# Minibinder mutations against a DNA-binding protein

The target is a DNA-binding protein from Pseudomonadota.

Target sequence: MAEKAAVTTIPLSKLIAELATQHDLPKKAVAALFDDFVGLTVKNLKKGNKVRITGLGILQVRRRAARMGRNPATGEAIKIKASKKVAFRVAKDLKEAI

Starting binder: SEGLRKDLQELYNEFMADYMEIVRDAQGYAEAKGISFEEAMSKFFSAAVKLNEEEYLSTKADILEDYQ

Structure prediction before any mutation:
């Protein structure tokens, strides 16, 4: 019977600390760059743009148009609301690396 | 390449499944309203079909770019 290994979630702050050490930069400076990166990503997604993070994948907002349907329980015509969700498609390089 | 073929097949399958959801909703709406499937599709579901196709083509282009 295989023992279940604990899965650890690595927070961004740990990656920032490692990068700051590697590049001899203050942690605050590296953190600010990542804050700005997230902000730019959100801004572009709000505009309907995709964000390609080379080596990792593409973030995009997928949309579903409002449309009509039928309630299966009642048989009545209904309106299905428009919706959207954020999707991430993994890059080829990442798939090959792991 | 084999990787490209697999990625494109997965993409096609994903967007075909989304298209079939639209078809199912149109069939249900046609039944509920007593109209033909063709009328429901053309008059009430064309925007959904167009959006699905646009997202498919845009995503396909992204995949192809990975393989350049």
């Amino acid at each position: 019977m295989a023992e279940k290994a604990a899965v650890t979630t690595i927070p961004l702050s740990k990656l920032i600390a490692e990068l700051a050490t590697q590049h001899d930069l203050p942690k605050k400076a590296v953190a600010a760059l990542f804050d700005d990166f997230v902000g730019l990503t959100v801004k572009n997604l709000k505009k309907g743009n995709k964000v390609r993070i080379t080596g990792l994948g593409i973030l995009q907002v997928r949309r579903r148009a409002a449309r009509m349907g039928r309630n299966p329980a009642t048989g009545e015509a209904i309106k299905i609301k428009a919706s959207k969700k954020v999707a991430f498609r993994v890059a080829k390089d990442l798939k090959e690396a792991i | 390449s084999e990787g490209l073929r697999k990625d494109l097949q997965e993409l096609y399958n994903e967007f075909m499944a989304d298209y079939m959801e639209i078809v199912r909703d149109a069939q249900g709406y046609a039944e509920a309203k007593g109209i033909s499937f063709e009328e429901a599709m053309s008059k009430f579901f064309s925007a959904a079909v167009k959006l699905n196709e646009e997202e498919y083509l845009s995503t396909k282009a992204d995949i192809l770019e990975d393989y350049q």

All structures and binding outcomes here are computed predictions, not measurements.

## Mutant 1: A47R and D66E

Binder A47 grazes target A65, while D66 forms a salt bridge with target R52 and rests against K92. Introducing A47R and D66E is predicted to leave binding intact. R47 remains marginal, and E66 trades the bridge for contact with target A91 and a hydrogen bond to the K92 backbone, perhaps an even exchange. The start remains the running best.

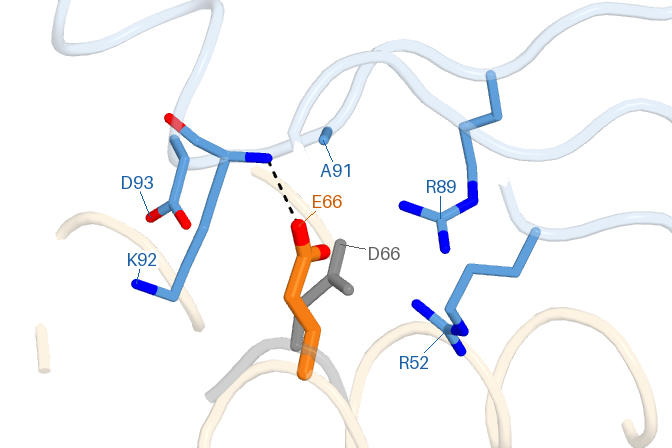
D66E, with the old side chain gray, the new one orange, and target residues including R52, A91 and K92 blue. Throughout, dashed lines are the polar contacts of just the one model drawn; a bond that most other predictions lack is treated as absent in the text.

## Mutant 2: N52M and E55W

Binder N52 has no steady partner, while E55 pairs with target R62 and hydrogen-bonds to the R63 backbone. If the binder takes on N52M and E55W, its engagement is predicted to be enhanced. W55 lies against target R62 and hydrogen-bonds to Q60, while M52 only brushes R62. A broad ring may suit arginine's flat face, though neither mutation is isolated. Both carry forward.

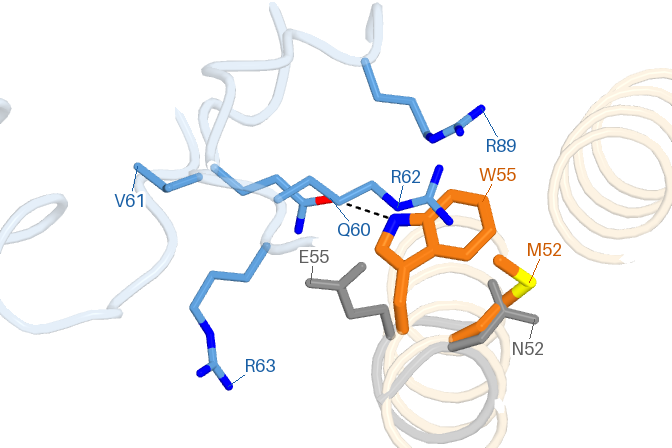
E55W and N52M near target Q60, R62 and R63.

## Mutant 3: S58D and D62K

Binder S58 hydrogen-bonds to target K50, and D62 bridges target K50 and R52 while touching I58. They become aspartate and lysine, and the predicted outcome is a steep decline in binding. No reliable bound arrangement emerges, so the new contacts are unknown. Repulsion between K62 and the basic patch is a plausible cause.

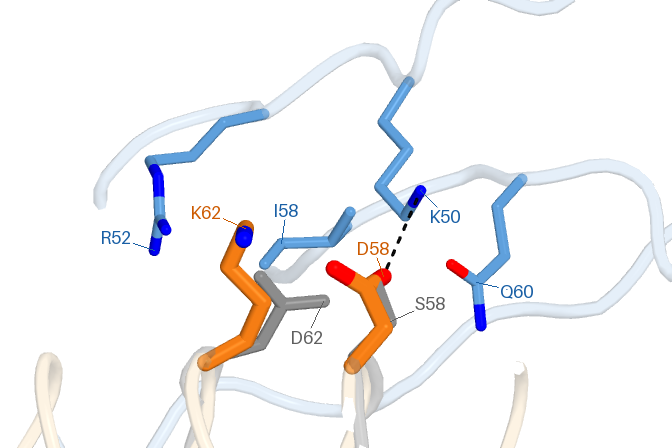
D62K and S58D with target K50, R52 and I58.

## Mutant 4: D25W and E65W

Binder D25 and E65 form salt bridges with target R67 and R52, respectively. With both tryptophans installed, the design is predicted to be an inferior binder. The rings lie against the same arginines, and W25 also reaches target I80, but binder D18 and L51 lose target R64. Added packing apparently cannot repay the lost charge pairing.

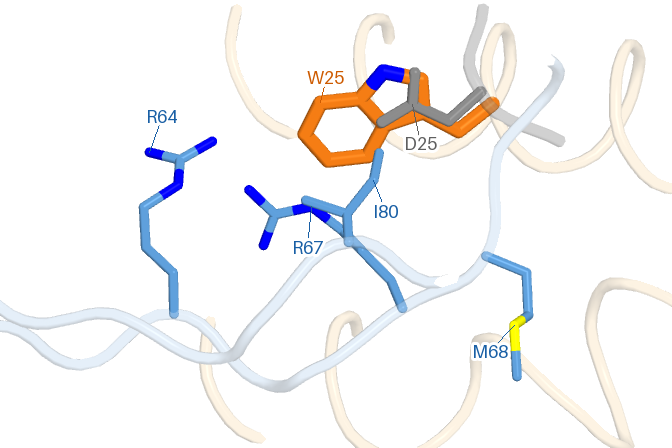
D25W beside target R67 and I80.

## Mutant 5: D18E

Binder D18 bridges target R62 and R64. Relative to the running best, D18E is predicted to be neutral for binding. E18 keeps only the R62 bridge, suggesting that the link to R64 is dispensable here.

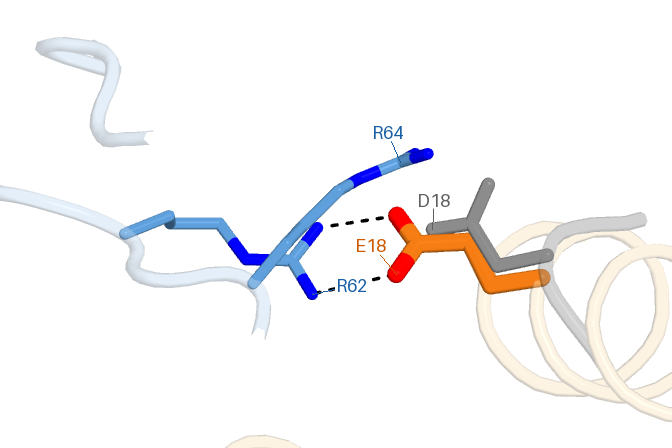
D18E near target R62 and R64.

## Mutant 6: D7L and K33M

Binder D7 pairs with target K95, and K33 leans on target A77. Introducing D7L and K33M is expected to lower binding. M33 keeps its contact, but L7 only skims K95, and binder E14 loses its bridge to target R89. The missing salt bridges are the likelier explanation.

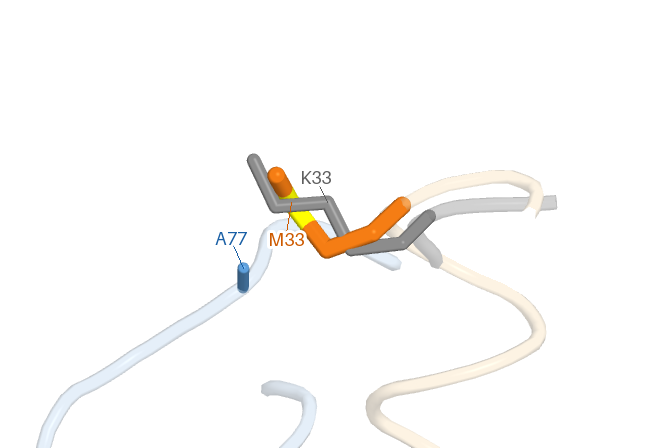
K33M beside target A77.

## Mutant 7: F45W and W55Y

Binder F45 sits against target R67 and M68, and W55 meets target Q60 and R62. If the binder takes on F45W and W55Y, its modelled engagement is preserved. W45 makes no lasting contact, Y55 covers Q60 and R62, and binder T59 gains a hydrogen bond to Q60. Either ring seems workable at 55, and the F45 packing may be worth little.

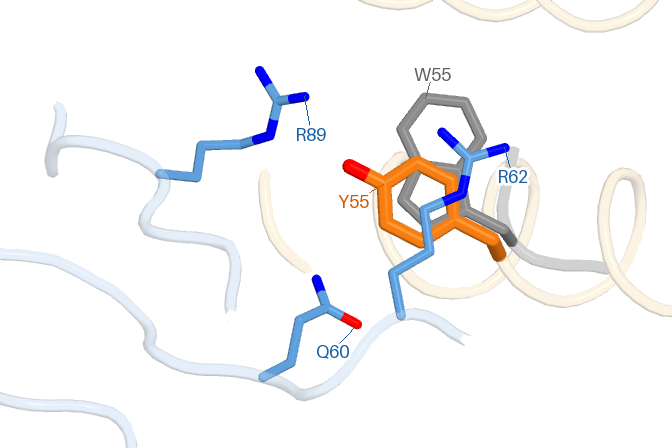
W55Y near target Q60 and R62.

## Mutant 8: T59K

Binder T59 nestles against target R89. It changes to lysine, and the computed outcome is a decline in binding. K59 hardly reaches R89, and binder E14 and E21 lose their bridges to target R89 and R64, respectively. A long, positive side chain probably fits poorly beside arginine.

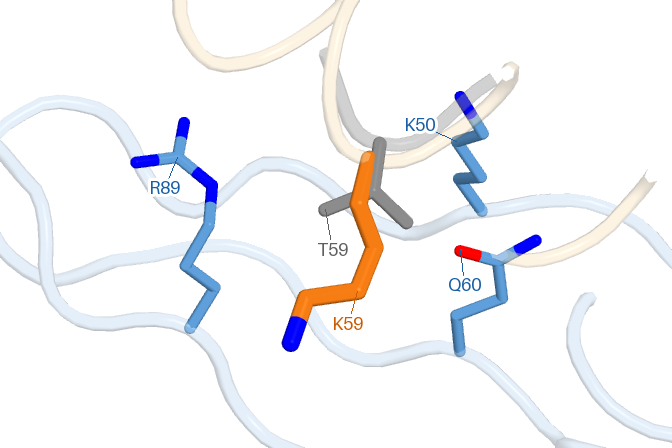
T59K among target K50, Q60 and R89.

## Mutant 9: E10D and D62Y

Binder E10 grazes target K95, while D62 bridges target K50 and R52. With E10D and D62Y installed, predicted binding is weaker. D10 has no stable partner. Y62 lies against target R52 and I58 but cannot form salt bridges, and binder D66 loses its own to R52. This patch seems to prefer charge to bulk.

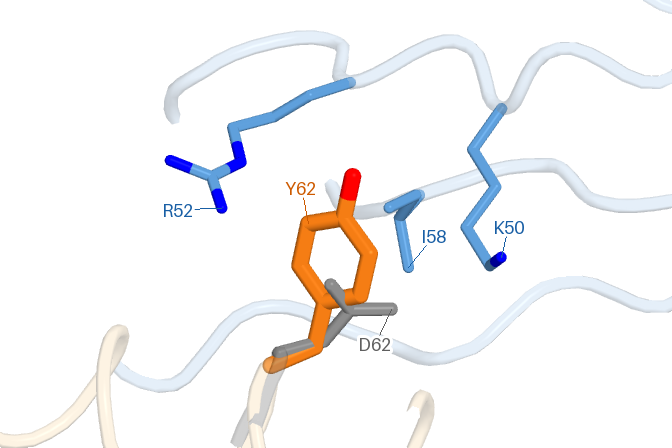
D62Y near target K50, R52 and I58.

## Mutant 10: F45Q

Binder F45 rests on target R67 and M68. Relative to the running best, F45Q is predicted to benefit binding. Q45 hydrogen-bonds to the M68 backbone, and binder A48 settles against R67. The amide probably satisfies an exposed backbone group, which a phenyl ring cannot do. F45Q carries forward.

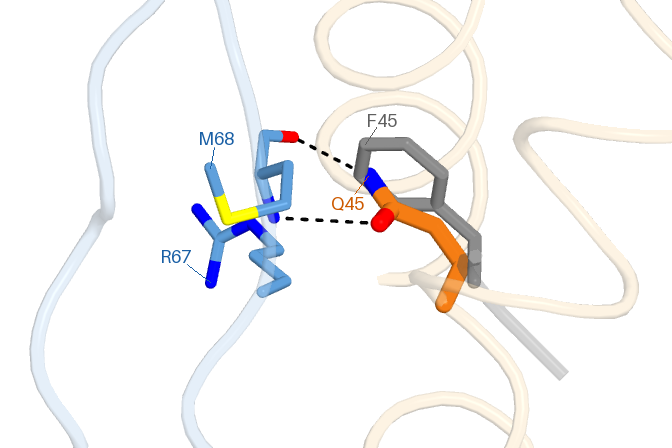
F45Q beside target R67 and M68.

## Mutant 11: E31D and K33E

Binder E31 brushes target R70, and K33 touches target A77. Introducing E31D and K33E leaves predicted binding about the same. D31 falls out of contact, while E33 still meets A77, suggesting that this contact depends little on charge.

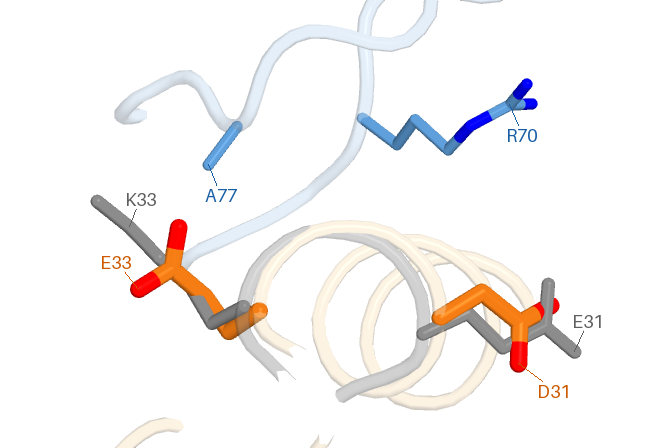
K33E and E31D near target R70 and A77.

## Mutant 12: D18E alongside Q45

In the running best, binder D18 still bridges target R62 and R64. If the binder takes on D18E, its engagement is expected to be preserved. E18 pairs with the same arginines, whose flexibility probably accommodates the longer acid.

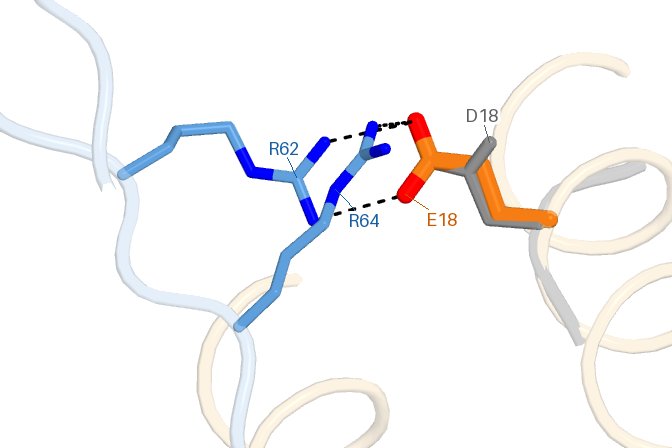
D18E with target R62 and R64.

## Mutant 13: I22S and D62S

Binder I22 skims target R67, while D62 pairs with target K50 and R52 and touches I58. Both become serine, and predicted binding declines. S22 loses contact, and binder E14 loses its bridge to target R62. S62 hydrogen-bonds to K50 and, through its backbone, R52, but neutral bonds probably cannot replace the charge. Every tested replacement of D62 fares worse, though always alongside another mutation.

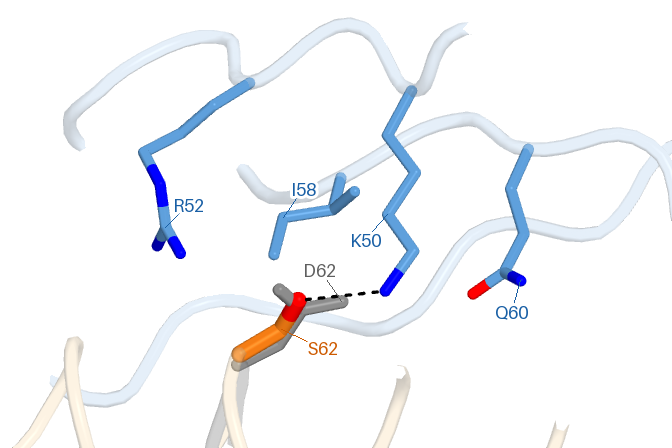
D62S near target K50, R52 and I58.

## Mutant 14: L11E and L51I

Binder L11 just reaches target R89, and L51 lies along target R63, R64 and A65. With L11E and L51I installed, the design is modelled as an equivalent binder. E11 bridges R89 in place of binder E14, while I51 lets go of R64. Binder W55 gains packing as E21 and D66 lose bridges, so gains and losses may cancel.

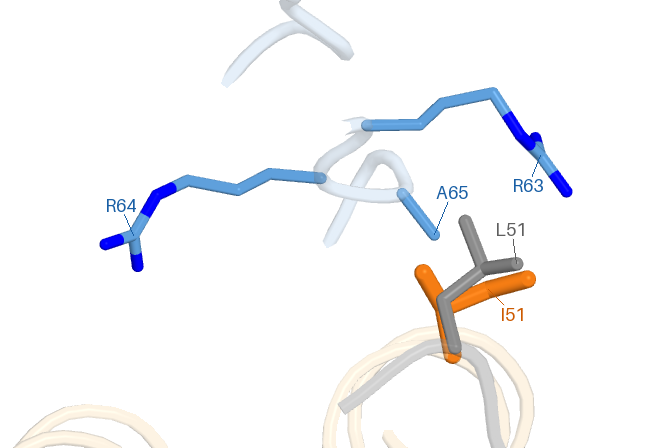
L51I beside target R63, R64 and A65.

## Mutant 15: Q45N and D66E

Binder Q45 hydrogen-bonds to the target M68 backbone, while D66 bridges target R52 and contacts K92. Together, Q45N and D66E are predicted to be neutral for binding. N45 keeps the backbone bond, supporting the idea that the amide matters. E66 gives up R52 but holds K92 and adds target A91.

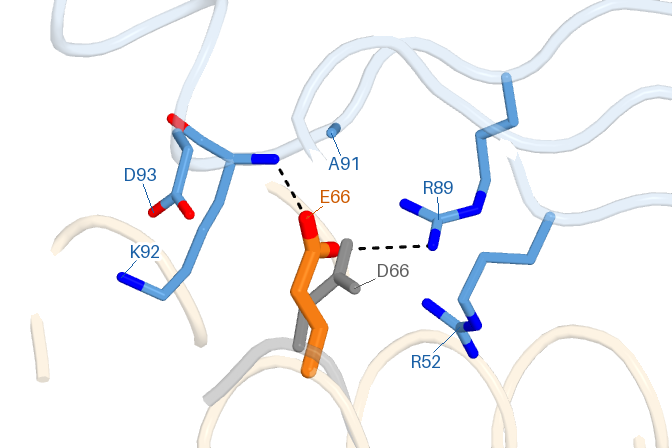
D66E near target R52, A91 and K92.

## Mutant 16: E14S and A32S

Binder E14 bridges target R62 and R89, and A32 tucks against target R70 and A77. Introducing E14S and A32S is expected to leave binding intact. S14 loses its partners, while S32 adds hydrogen bonds to the target backbone at G75 and A77, possibly compensating.

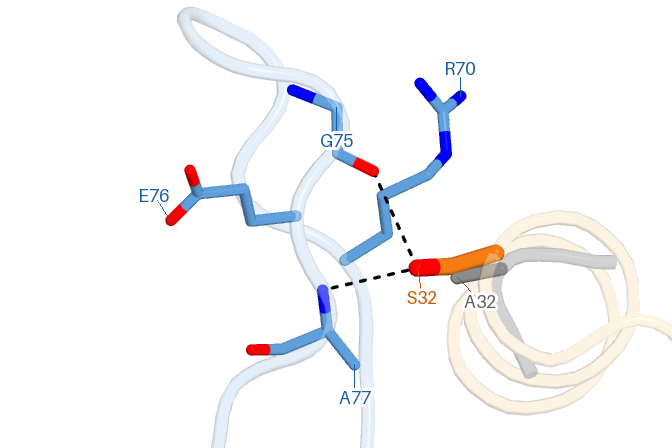
A32S among target R70, G75 and A77.

## Mutant 17: D18Y and M52N

Binder D18 pairs with target R62 and R64, and M52 lightly touches R62. If the binder takes on D18Y and M52N, its predicted engagement is enhanced. Y18 lies against target R64 and R67 and hydrogen-bonds to R67, while the restored N52 hydrogen-bonds to R62. These contacts apparently outweigh bridges lost at binder positions 14, 18 and 21, though the credit cannot be divided. Both mutations carry forward.

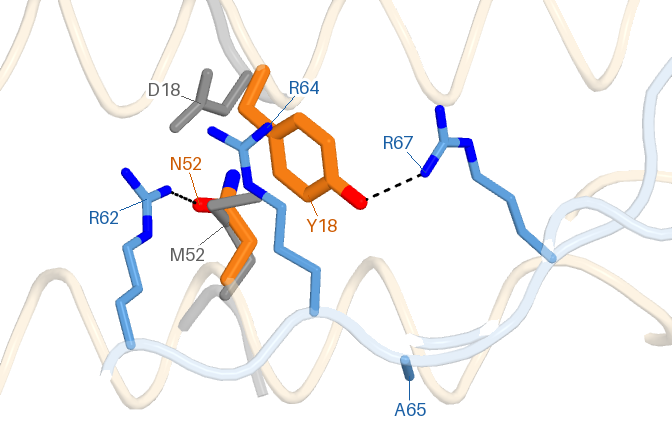
D18Y and M52N near target R62, R64 and R67.

## Mutant 18: E14D and A47M

Binder E14 bridges target R89, and A47 grazes target A65. They change to aspartate and methionine, with essentially no change in predicted binding. D14 switches to target R62 and M47 presses against A65, while binder L51 loses target R63 and D66 its bridge to target R52. The trades seem to balance, and neither mutation is kept.

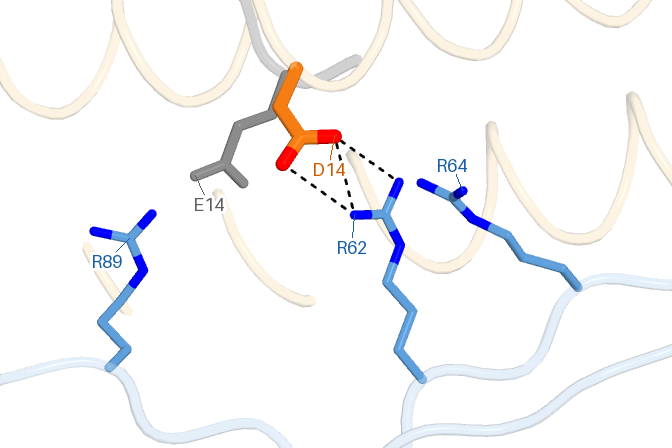
E14D near target R62 and R89.

## The overall best

Mutant 17 is the overall best and is predicted to bind far better than the start, from which it differs by D18Y, F45Q and E55W.

Final binder: SEGLRKDLQELYNEFMAYYMEIVRDAQGYAEAKGISFEEAMSKFQSAAVKLNEEWYLSTKADILEDYQ

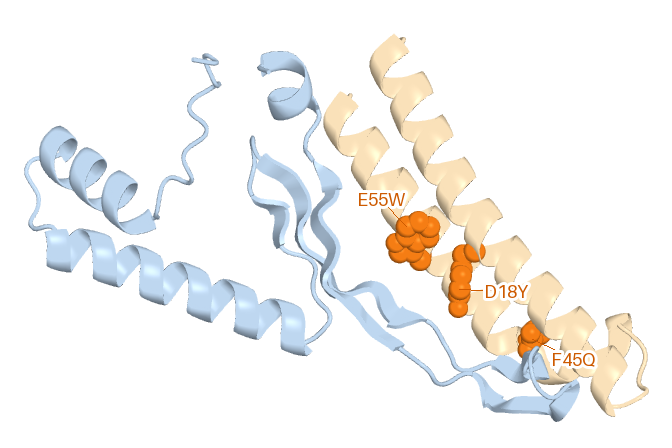
The final complex, with the target pale blue, the binder pale orange, and side chains that differ from the start as orange spheres.

## What this target wants

The predictions favor acids facing much of this basic surface. The clearest case is binder D62 against target K50 and R52. Paired mutations also suggest keeping binder D7, D25 and E65, opposite target K95, R67 and R52.

Not every salt bridge needs keeping. The favored designs place aromatic rings at binder 55, against target R62, and at binder 18, against target R64 and R67, although each arrives with a change at binder 52. Binder 45 is best served by an amide that reaches the target M68 backbone, and binder 59 by compact threonine rather than lysine beside target R89.

Binder positions 14, 31, 47 and 66 tolerate the substitutions tried. The predictions argue against positive charge at binder 59 or 62, removing the acid at 62, and replacing both acids at 25 and 65 with bulky rings.